# Shaping a minibinder against homoserine kinase

The starting design is an 83-residue minibinder modelled against homoserine kinase from Gammaproteobacteria.

Target: MHYDNVAPCYLGGLQLMLEEEGYISQEVPCFKEWLWVMAYPGIKVSTAEARAILPAQYRRQDCISHGRYLAGFIHACHTQQPKLAAKLMQDVIAEPYRTRLLPGFADARKAAQDIGALACGISGSGPTLFAVCDDSATAQRMADWLKNHYLQNDEGFVHICRLDTAGARLLG

Starting binder: MSIFDPDFPLAIKLRPVEEPDRPSIEVTVSGEFTEEEIREVIAEVLESAFDDDVEILYAEIEIRKSGGRTTVHIRVYPLSLKL

The two are predicted to dock like this:
Amino acid sequence: MHYDNVAPCYLGGLQLMLEEEGYISQEVPCFKEWLWVMAYPGIKVSTAEARAILPAQYRRQDCISHGRYLAGFIHACHTQQPKLAAKLMQDVIAEPYRTRLLPGFADARKAAQDIGALACGISGSGPTLFAVCDDSATAQRMADWLKNHYLQNDEGFVHICRLDTAGARLLG
Amino acid sequence: MSIFDPDFPLAIKLRPVEEPDRPSIEVTVSGEFTEEEIREVIAEVLESAFDDDVEILYAEIEIRKSGGRTTVHIRVYPLSLKL
């Protein structure tokens, strides 16, 4: 069973995937005010290609930084610190290597910073990216930039999204 | 969607602010289901609708119960359109 796609769809919210019997996932509070600008550029990158570009070994310090960012992010969510949470959204494991498969990602990251997005990263294996904003005007400027500069063809799209805490709905 | 790599342990449900003006995939299943079976049906539909190369932008799941029967309706907007 692939819990990473099912748990948030069924349960809603931000889910920490533990993959332990009886504790498959646990909800982490997240920020309703965040706007997630999602951009699919229209080109495919297979999961196999995305996995193959990652190194077989990592330095100890990278592993420690990864743990620090993850733990810090979860702590910031539980303590209602959105600015800290956004700052700690850093992918030191995959992003440094996967950007090589993603035309325009480096420019998009710089644009996100210049526009005032709180965070930017690669969604899943890519090529989709996300940018986190805390107001509608910034999110719209980010979306417009991505439509004009990150999309590679007519198959691409950009969506502004919000946290959905609702899971599956029972209708009477 | 996975935040970062698919092996990264965070996943989040995001709803588009505006309904996407693009196709969705819709599946409806009806039957006499226990609560556990409903969850299993949902999981099977989501897994069988997409392979490992497809992320889901948004999935809406509605469950109706009437006359001992349960109808599960799932609408999925993928992050990439797959055929």
């Amino acid at each position: 069973m692939h819990y990473d796609n099912v748990a948030p769809c069924y349960l809603g919210g931000l889910q920490l995937m533990l993959e332990e019997e009886g504790y498959i996932s646990q909800e982490v509070p997240c920020f309703k005010e965040w706007l997630w600008v999602m951009a699919y550029p229209g080109i495919k990158v297979s999961t196999a290609e995305a996995r193959a570009i990652l190194p077989a070994q990592y330095r100890r310090q990278d592993c420690i930084s990864h743990g620090r960012y993850l733990a810090g992010f979860i702590h910031a969510c539980h303590t209602q610190q959105p600015k800290l949470a956004a700052k700690l959204m850093q992918d030191v494991i995959a992003e440094p290597y996967r950007t090589r498969l993603l035309p325009g990602f480096a420019d998009a990251r710089k644009a996100a910073q210049d526009i005032g997005a709180l965070a930017c990263g690669i969604s899943g294996s890519g090529p989709t990216l996300f940018a986190v904003c805390d107001d509608s005007a910034t999110a719209q400027r980010m979306a417009d930039w991505l439509k004009n500069h990150y999309l590679q063809n007519d198959e691409g799209f950009v969506h502004i999204c919000r946290l959905d805490t609702a899971g599956a709905r029972l209708l009477g | 969607m996975s935040i970062f790599d698919p092996d990264f342990p965070l996943a989040i449900k995001l709803r588009p602010v505006e309904e996407p003006d693009r196709p969705s995939i819709e599946v409806t299943v009806s039957g006499e289901f226990t609560e556990e079976e409903i969850r299993e049906v949902i999981a099977e539909v989501l897994e069988s609708a997409f392979d490992d190369d497809v992320e889901i932008l948004y999935a809406e799941i509605e469950i109706r119960k009437s006359g001992g029967r349960t109808t599960v309706h799932i609408r999925v907007y993928p992050l990439s359109l797959k055929l």

The binder's N-terminal loop lies near the target's Gly124, and its first strand forms backbone hydrogen bonds with target residues including Gln15 and Arg162. Its helix meets target Val6 and Tyr10, while its third strand pairs with the target's C-terminal strand. All structures and binding outcomes here come from computation, not from measurement.

Each variant is built on the best design so far, the incumbent, and compared with it. Substitutions are always in the binder.

## The first strand and the loops

Problem: What do p.Ala11Lys, p.Arg15Val and p.Pro20Lys do to the starting design?

Solution: The predicted effect is negative. Lys11 reaches target Asp4 and Met17, but Val15 gives up the salt bridge to target Asp164, and Lys20 loses proline's contact with target His159. These losses may outweigh the longer reach at position 11.

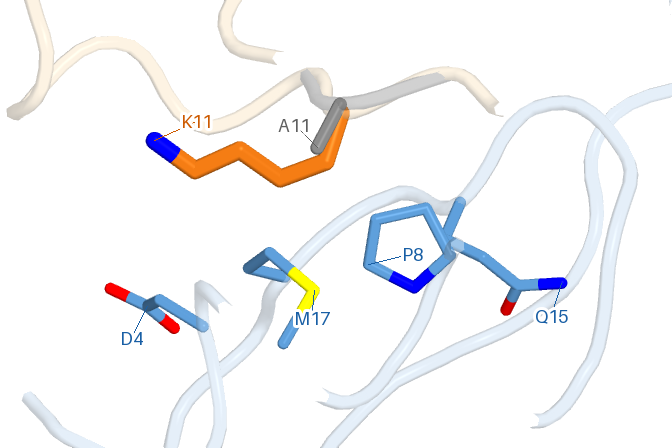
The p.Ala11Lys site beside target Asp4, Pro8, Gln15 and Met17, with the old side chain gray, the new one orange and target residues blue. Each close-up shows one of several predicted models, with close polar atoms joined by dashes; the text follows the consensus of the predictions, so the two can differ.

Problem: How does p.Lys13Asn fare with p.Pro78Val?

Solution: This variant is a poorer predicted binder. Asn13 hydrogen-bonds to target Asp164 but loses lysine's bonds to the backbone of target Cys9 and Ala166. Position 78 only grazes target Phe157 either way, so the cause is unclear.

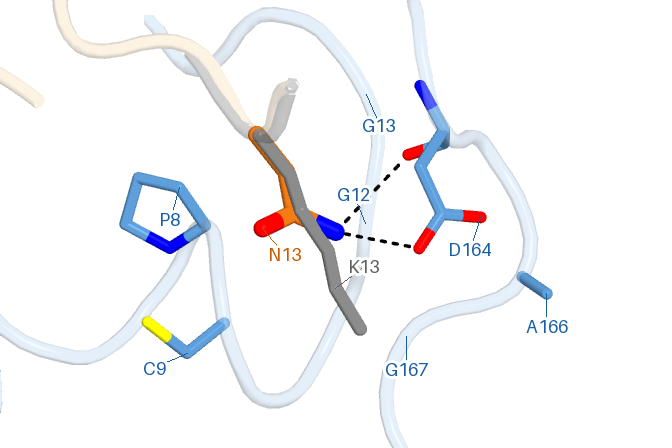
The p.Lys13Asn site near target Cys9, Asp164 and Ala166.

Problem: What follows from p.Lys13Tyr and p.Asp53Ser?

Solution: Predicted binding is reduced. Tyr13 adds contact with target Gly167 but lacks lysine's side-chain hydrogen bonds. In a binder loop, Ser53 bonds to target Lys44 where aspartate bonded to Thr47. Either change could be responsible.

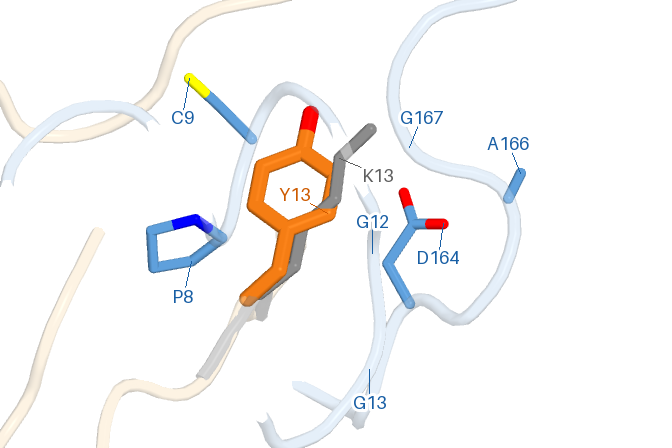
The p.Lys13Tyr site near target Pro8, Asp164 and Gly167.

Problem: What happens with p.Lys13Gln and p.Lys82Thr?

Solution: Predicted binding is essentially unchanged, and the starting design remains the incumbent. Gln13 keeps the main-chain pairing with target Gly13 and Asp164, while Thr82 removes a positive charge near target Lys44. Lysine's side-chain bonds at position 13 seem dispensable, unless relief of that repulsion offsets their loss.

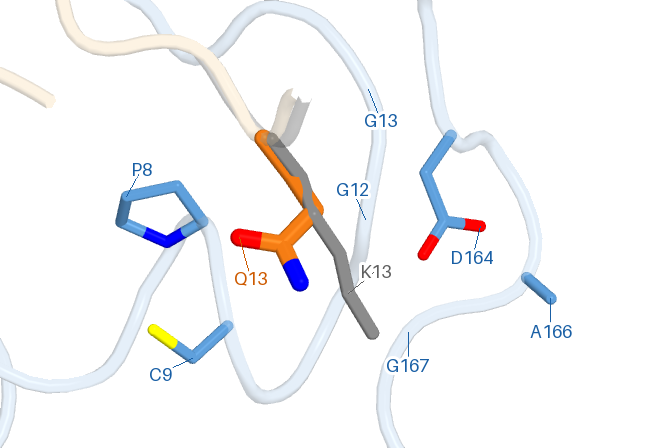
The p.Lys13Gln site near target Cys9, Gly13 and Asp164.

Problem: How do p.Lys13Asn, p.Val17Leu and p.Leu81Ile combine?

Solution: Predicted binding is improved, and all three are carried forward. Asn13 hydrogen-bonds to target Asp164, Leu17 keeps the backbone bond to target Ile160, and Ile81 brushes target Tyr40, Lys44 and Phe157, where leucine made no lasting contact. Since Asn13 also appears in a poorer variant, its accompanying substitutions evidently matter.

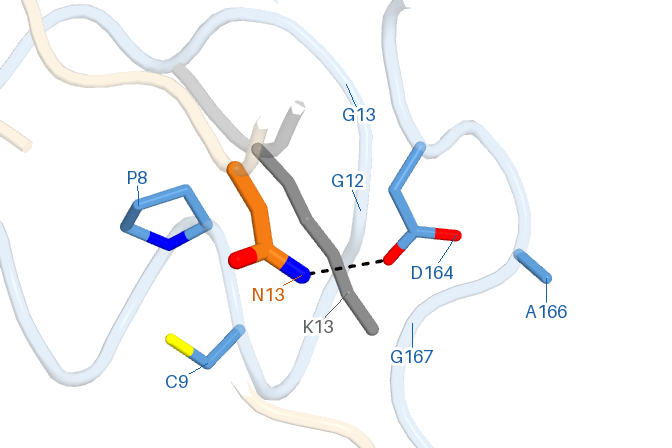
The p.Lys13Asn site beside target Pro8, Cys9 and Asp164.

## The N-terminal loop and its neighbours

Problem: What is the result of p.Phe4Ile, p.Ile56Tyr and p.Ser80Gly?

Solution: The combination is predicted to be severely damaging. Phe4 nestles among target Met89, Gln90, Asp91 and Phe130, whereas Ile4 only skims Gly124 and Ser125. Tyr56 shifts its packing from target Asn5 to Cys9, and Gly80 nearly leaves target Tyr40. Vacating the phenylalanine site is a plausible cause.

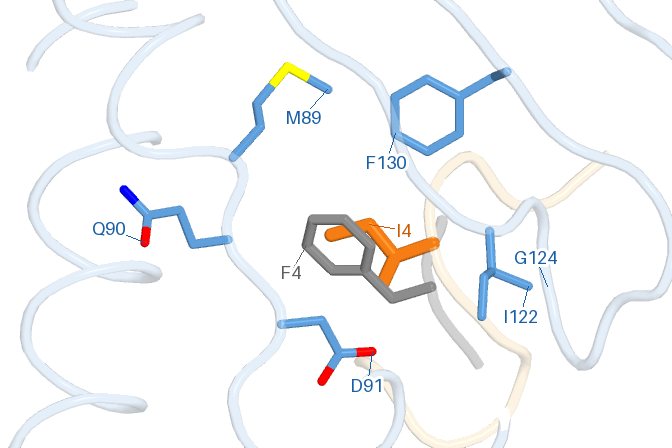
The p.Phe4Ile site with target Met89, Gln90, Asp91 and Phe130.

Problem: What about p.Met1Phe with p.Phe4Tyr?

Solution: Predicted binding is greatly reduced. Phe1 keeps target Met38 and reaches Phe157, His159 and Cys161, while Tyr4 moves away to target Asp4 and Asn5. The extra hydroxyl may not fit the original site, or the bulkier first residue may displace the loop.

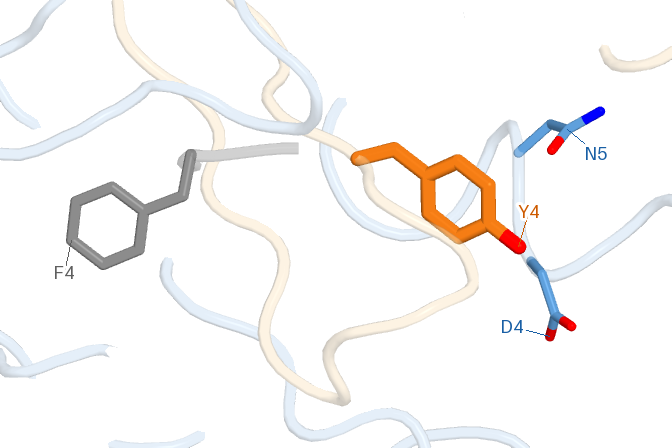
The p.Phe4Tyr site with target Asp4 and Asn5, the old binder laid onto the new pose.

## Along the strands and connecting loops

Problem: How do p.Asn13Ile, p.Glu55Asn and p.Lys82Pro change the picture?

Solution: The predicted effect is strongly negative. Ile13 keeps its neighbours but cannot offer target Asp164 a side-chain hydrogen bond. Pro82 loses lysine's bond to the backbone of target Asp154. Asn55 removes a like charge near target Asp4, but any benefit is apparently outweighed.

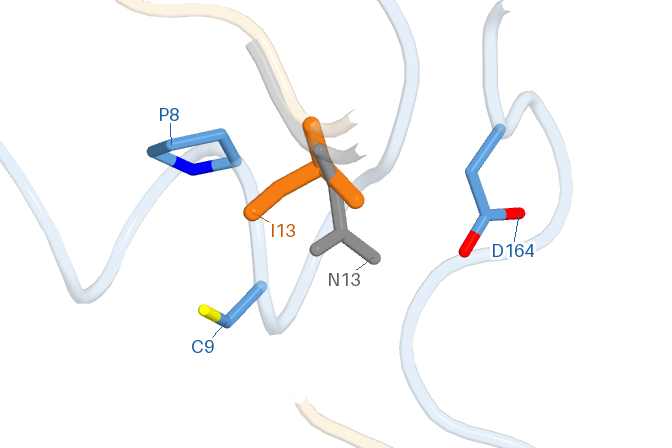
The p.Asn13Ile site among target Pro8, Cys9 and Asp164.

Problem: What do p.Ala11Ser and p.Asp53Glu bring?

Solution: They give a much poorer predicted binder. Ser11 stays paired with target Gln15 but loses contact with Asp4. Glu53 retains aspartate's charge yet loses the hydrogen bonds to target Thr47, suggesting that side-chain length matters there.

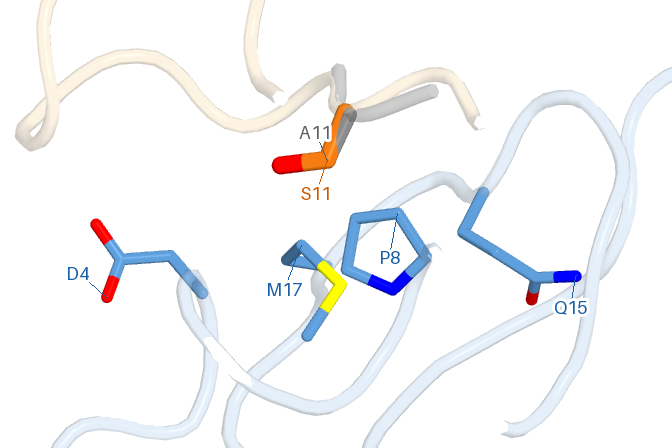
The p.Ala11Ser site near target Asp4, Pro8 and Gln15.

Problem: What comes of p.Ser2Gly, p.Phe4Leu and p.Asn13Gly?

Solution: Predicted binding is sharply reduced. Gly2 loses serine's bonds to target Asp4 and Gly124, Leu4 finds no stable partner, and Gly13 retains only main-chain bonds. Leucine may be a poor stand-in for the flat ring, and the glycines may loosen the chain.

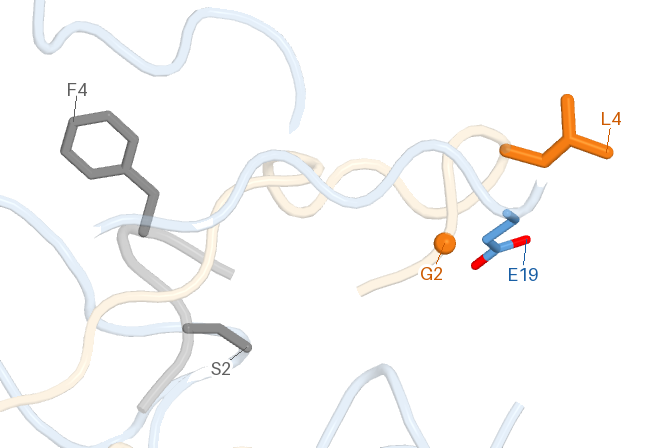
The p.Phe4Leu and p.Ser2Gly sites with target Glu19, the old binder laid onto the new pose.

Problem: How does the incumbent respond to p.Asn13Lys, p.Arg22Glu and p.Ile81Leu?

Solution: The predicted effect is negative. Lys13 forms a salt bridge with target Asp164, but Glu22 loses arginine's contact with target Phe157 and hydrogen bond to His159. Leu81 gives up isoleucine's light contacts. The new bridge seems insufficient compensation.

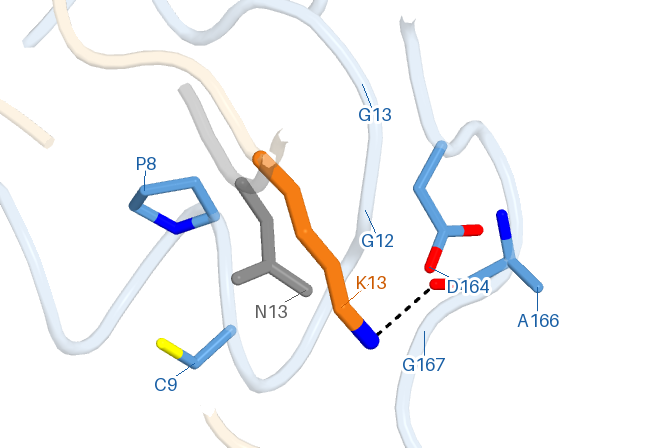
The p.Asn13Lys site near target Gly13, Asp164 and Ala166.

Problem: What do p.Ala11Ser, p.Ile56Asp and p.Lys82Arg do together?

Solution: They are predicted to be highly damaging. Ser11 again loses target Asp4, Asp56 leaves target Asn5 to bond with Thr128, and Arg82 loses target Asp154 and Glu155. Both Ser11 variants fare badly, which casts suspicion on a hydroxyl here without isolating it.

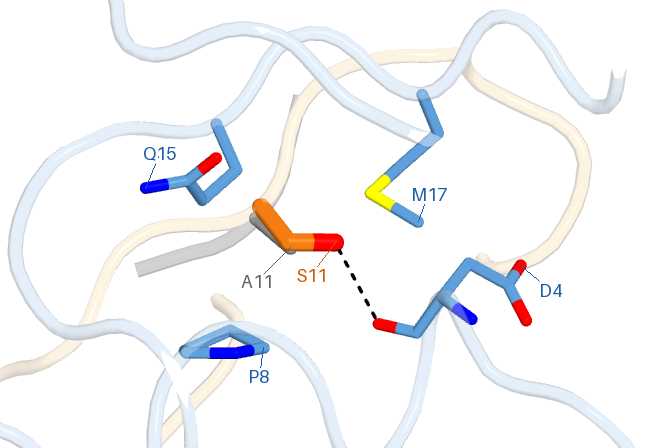
The p.Ala11Ser site beside target Pro8, Gln15 and Met17.

Problem: What is the effect of p.Leu10Ile, p.Glu55His and p.Leu57Met?

Solution: This is a far poorer predicted binder. Ile10 keeps target Leu14, Leu70 and Phe73 but loses Leu16, and His55 merely brushes target Gly126. In the third strand, Met57 loses leucine's contacts with target Met38 and His159. Shape probably matters at positions 10 and 57, since both remain hydrophobic.

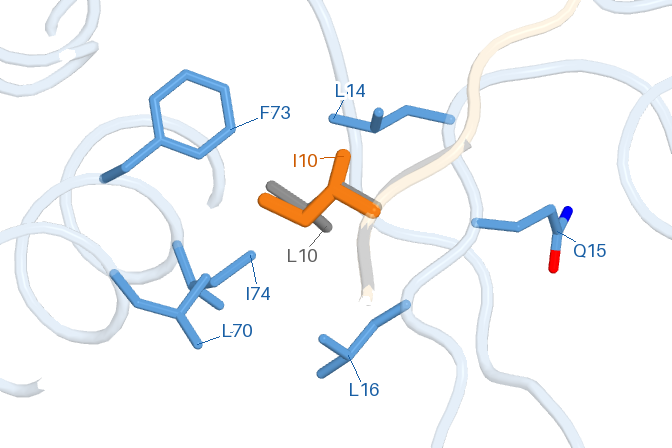
The p.Leu10Ile site among target Leu14, Leu16, Leu70 and Phe73.

## The helix and the terminal loops

Problem: How do p.Arg39Phe and p.Leu83Glu perform?

Solution: The pair is predicted to be advantageous and joins the incumbent. On the binder's helix, Arg39 touches only target Tyr10, whereas Phe39 also covers Tyr3, Val6 and Ala7, a largely nonpolar surface suited to a ring. Glu83 meets the oppositely charged target Lys44, where leucine had no regular partner. Both may contribute.

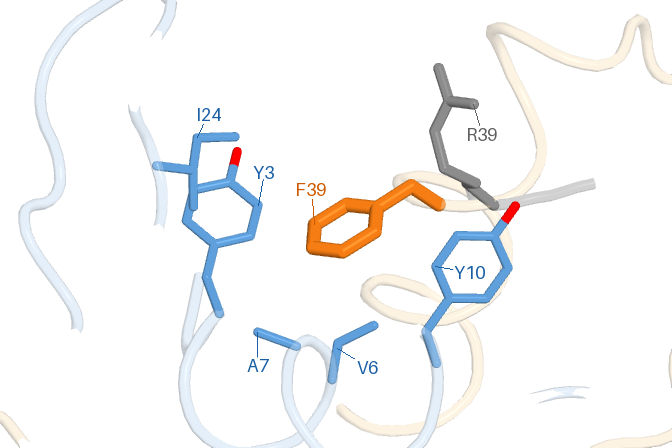
The p.Arg39Phe site against target Tyr3, Val6, Ala7 and Tyr10.

Problem: What happens with p.Phe8Tyr and p.Pro9Leu?

Solution: Predicted binding is reduced. Tyr8 leaves target His66 and Leu70 for Gly124. Leu9 keeps its backbone bond to target Met17 but loses proline's contacts with Leu16 and Leu70. Binder Phe4 also shifts away from target Phe130, suggesting that the original pair helps position the loop.

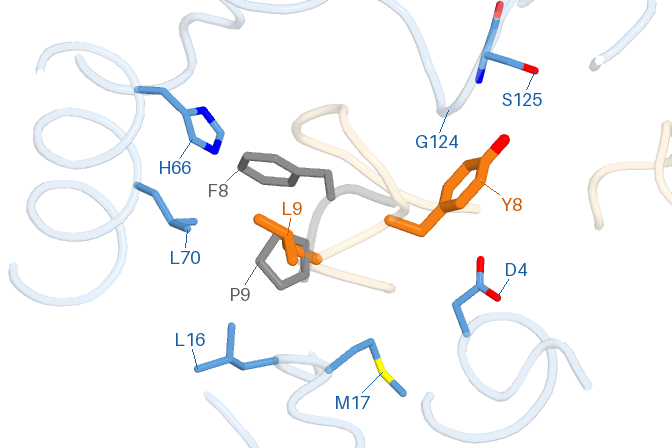
The p.Pro9Leu and p.Phe8Tyr sites with target Leu16, Met17, His66, Leu70 and Gly124.

## What this target wants

The best design carries p.Lys13Asn, p.Val17Leu, p.Arg39Phe, p.Leu81Ile and p.Leu83Glu. It is a far better predicted binder than the start, with a confidently modelled interface.

Final binder: MSIFDPDFPLAINLRPLEEPDRPSIEVTVSGEFTEEEIFEVIAEVLESAFDDDVEILYAEIEIRKSGGRTTVHIRVYPLSIKE

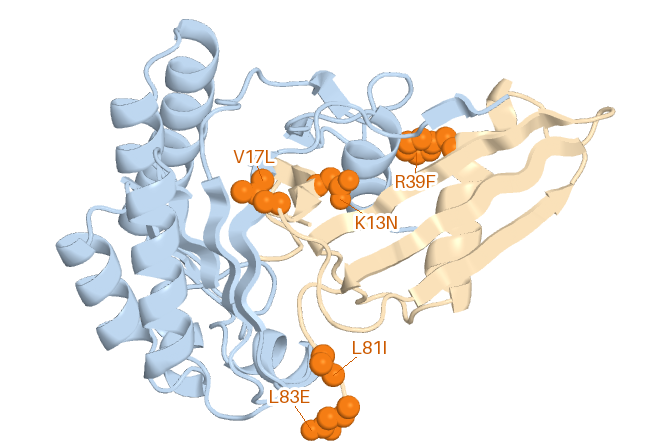
The final complex, with the target pale blue, the binder pale orange and side chains that differ from the start as orange spheres.

Because substitutions come in groups, preferences at single positions are inferences. The predictions favor a binder that pairs its strands with the target's backbone and fills nonpolar patches with well-fitting side chains: Phe4 by target Met89 and Phe130; Phe8, Pro9 and Leu10 around target Leu70; Phe39 over target Tyr3 and Tyr10; and Leu57 against target Met38.

They also favor a small alanine at binder position 11, and Asn13 facing target Asp164 when accompanied by Leu17 and Ile81. Among charged residues, they support Arg22 near target His159, Asp53 near Thr47 and Arg51, and Glu83 near Lys44.

The main thing to avoid is replacing Phe4, since isoleucine, tyrosine and leucine all accompany large predicted losses. Even conservative-looking changes at binder positions 10, 11, 53 and 57 deserve caution.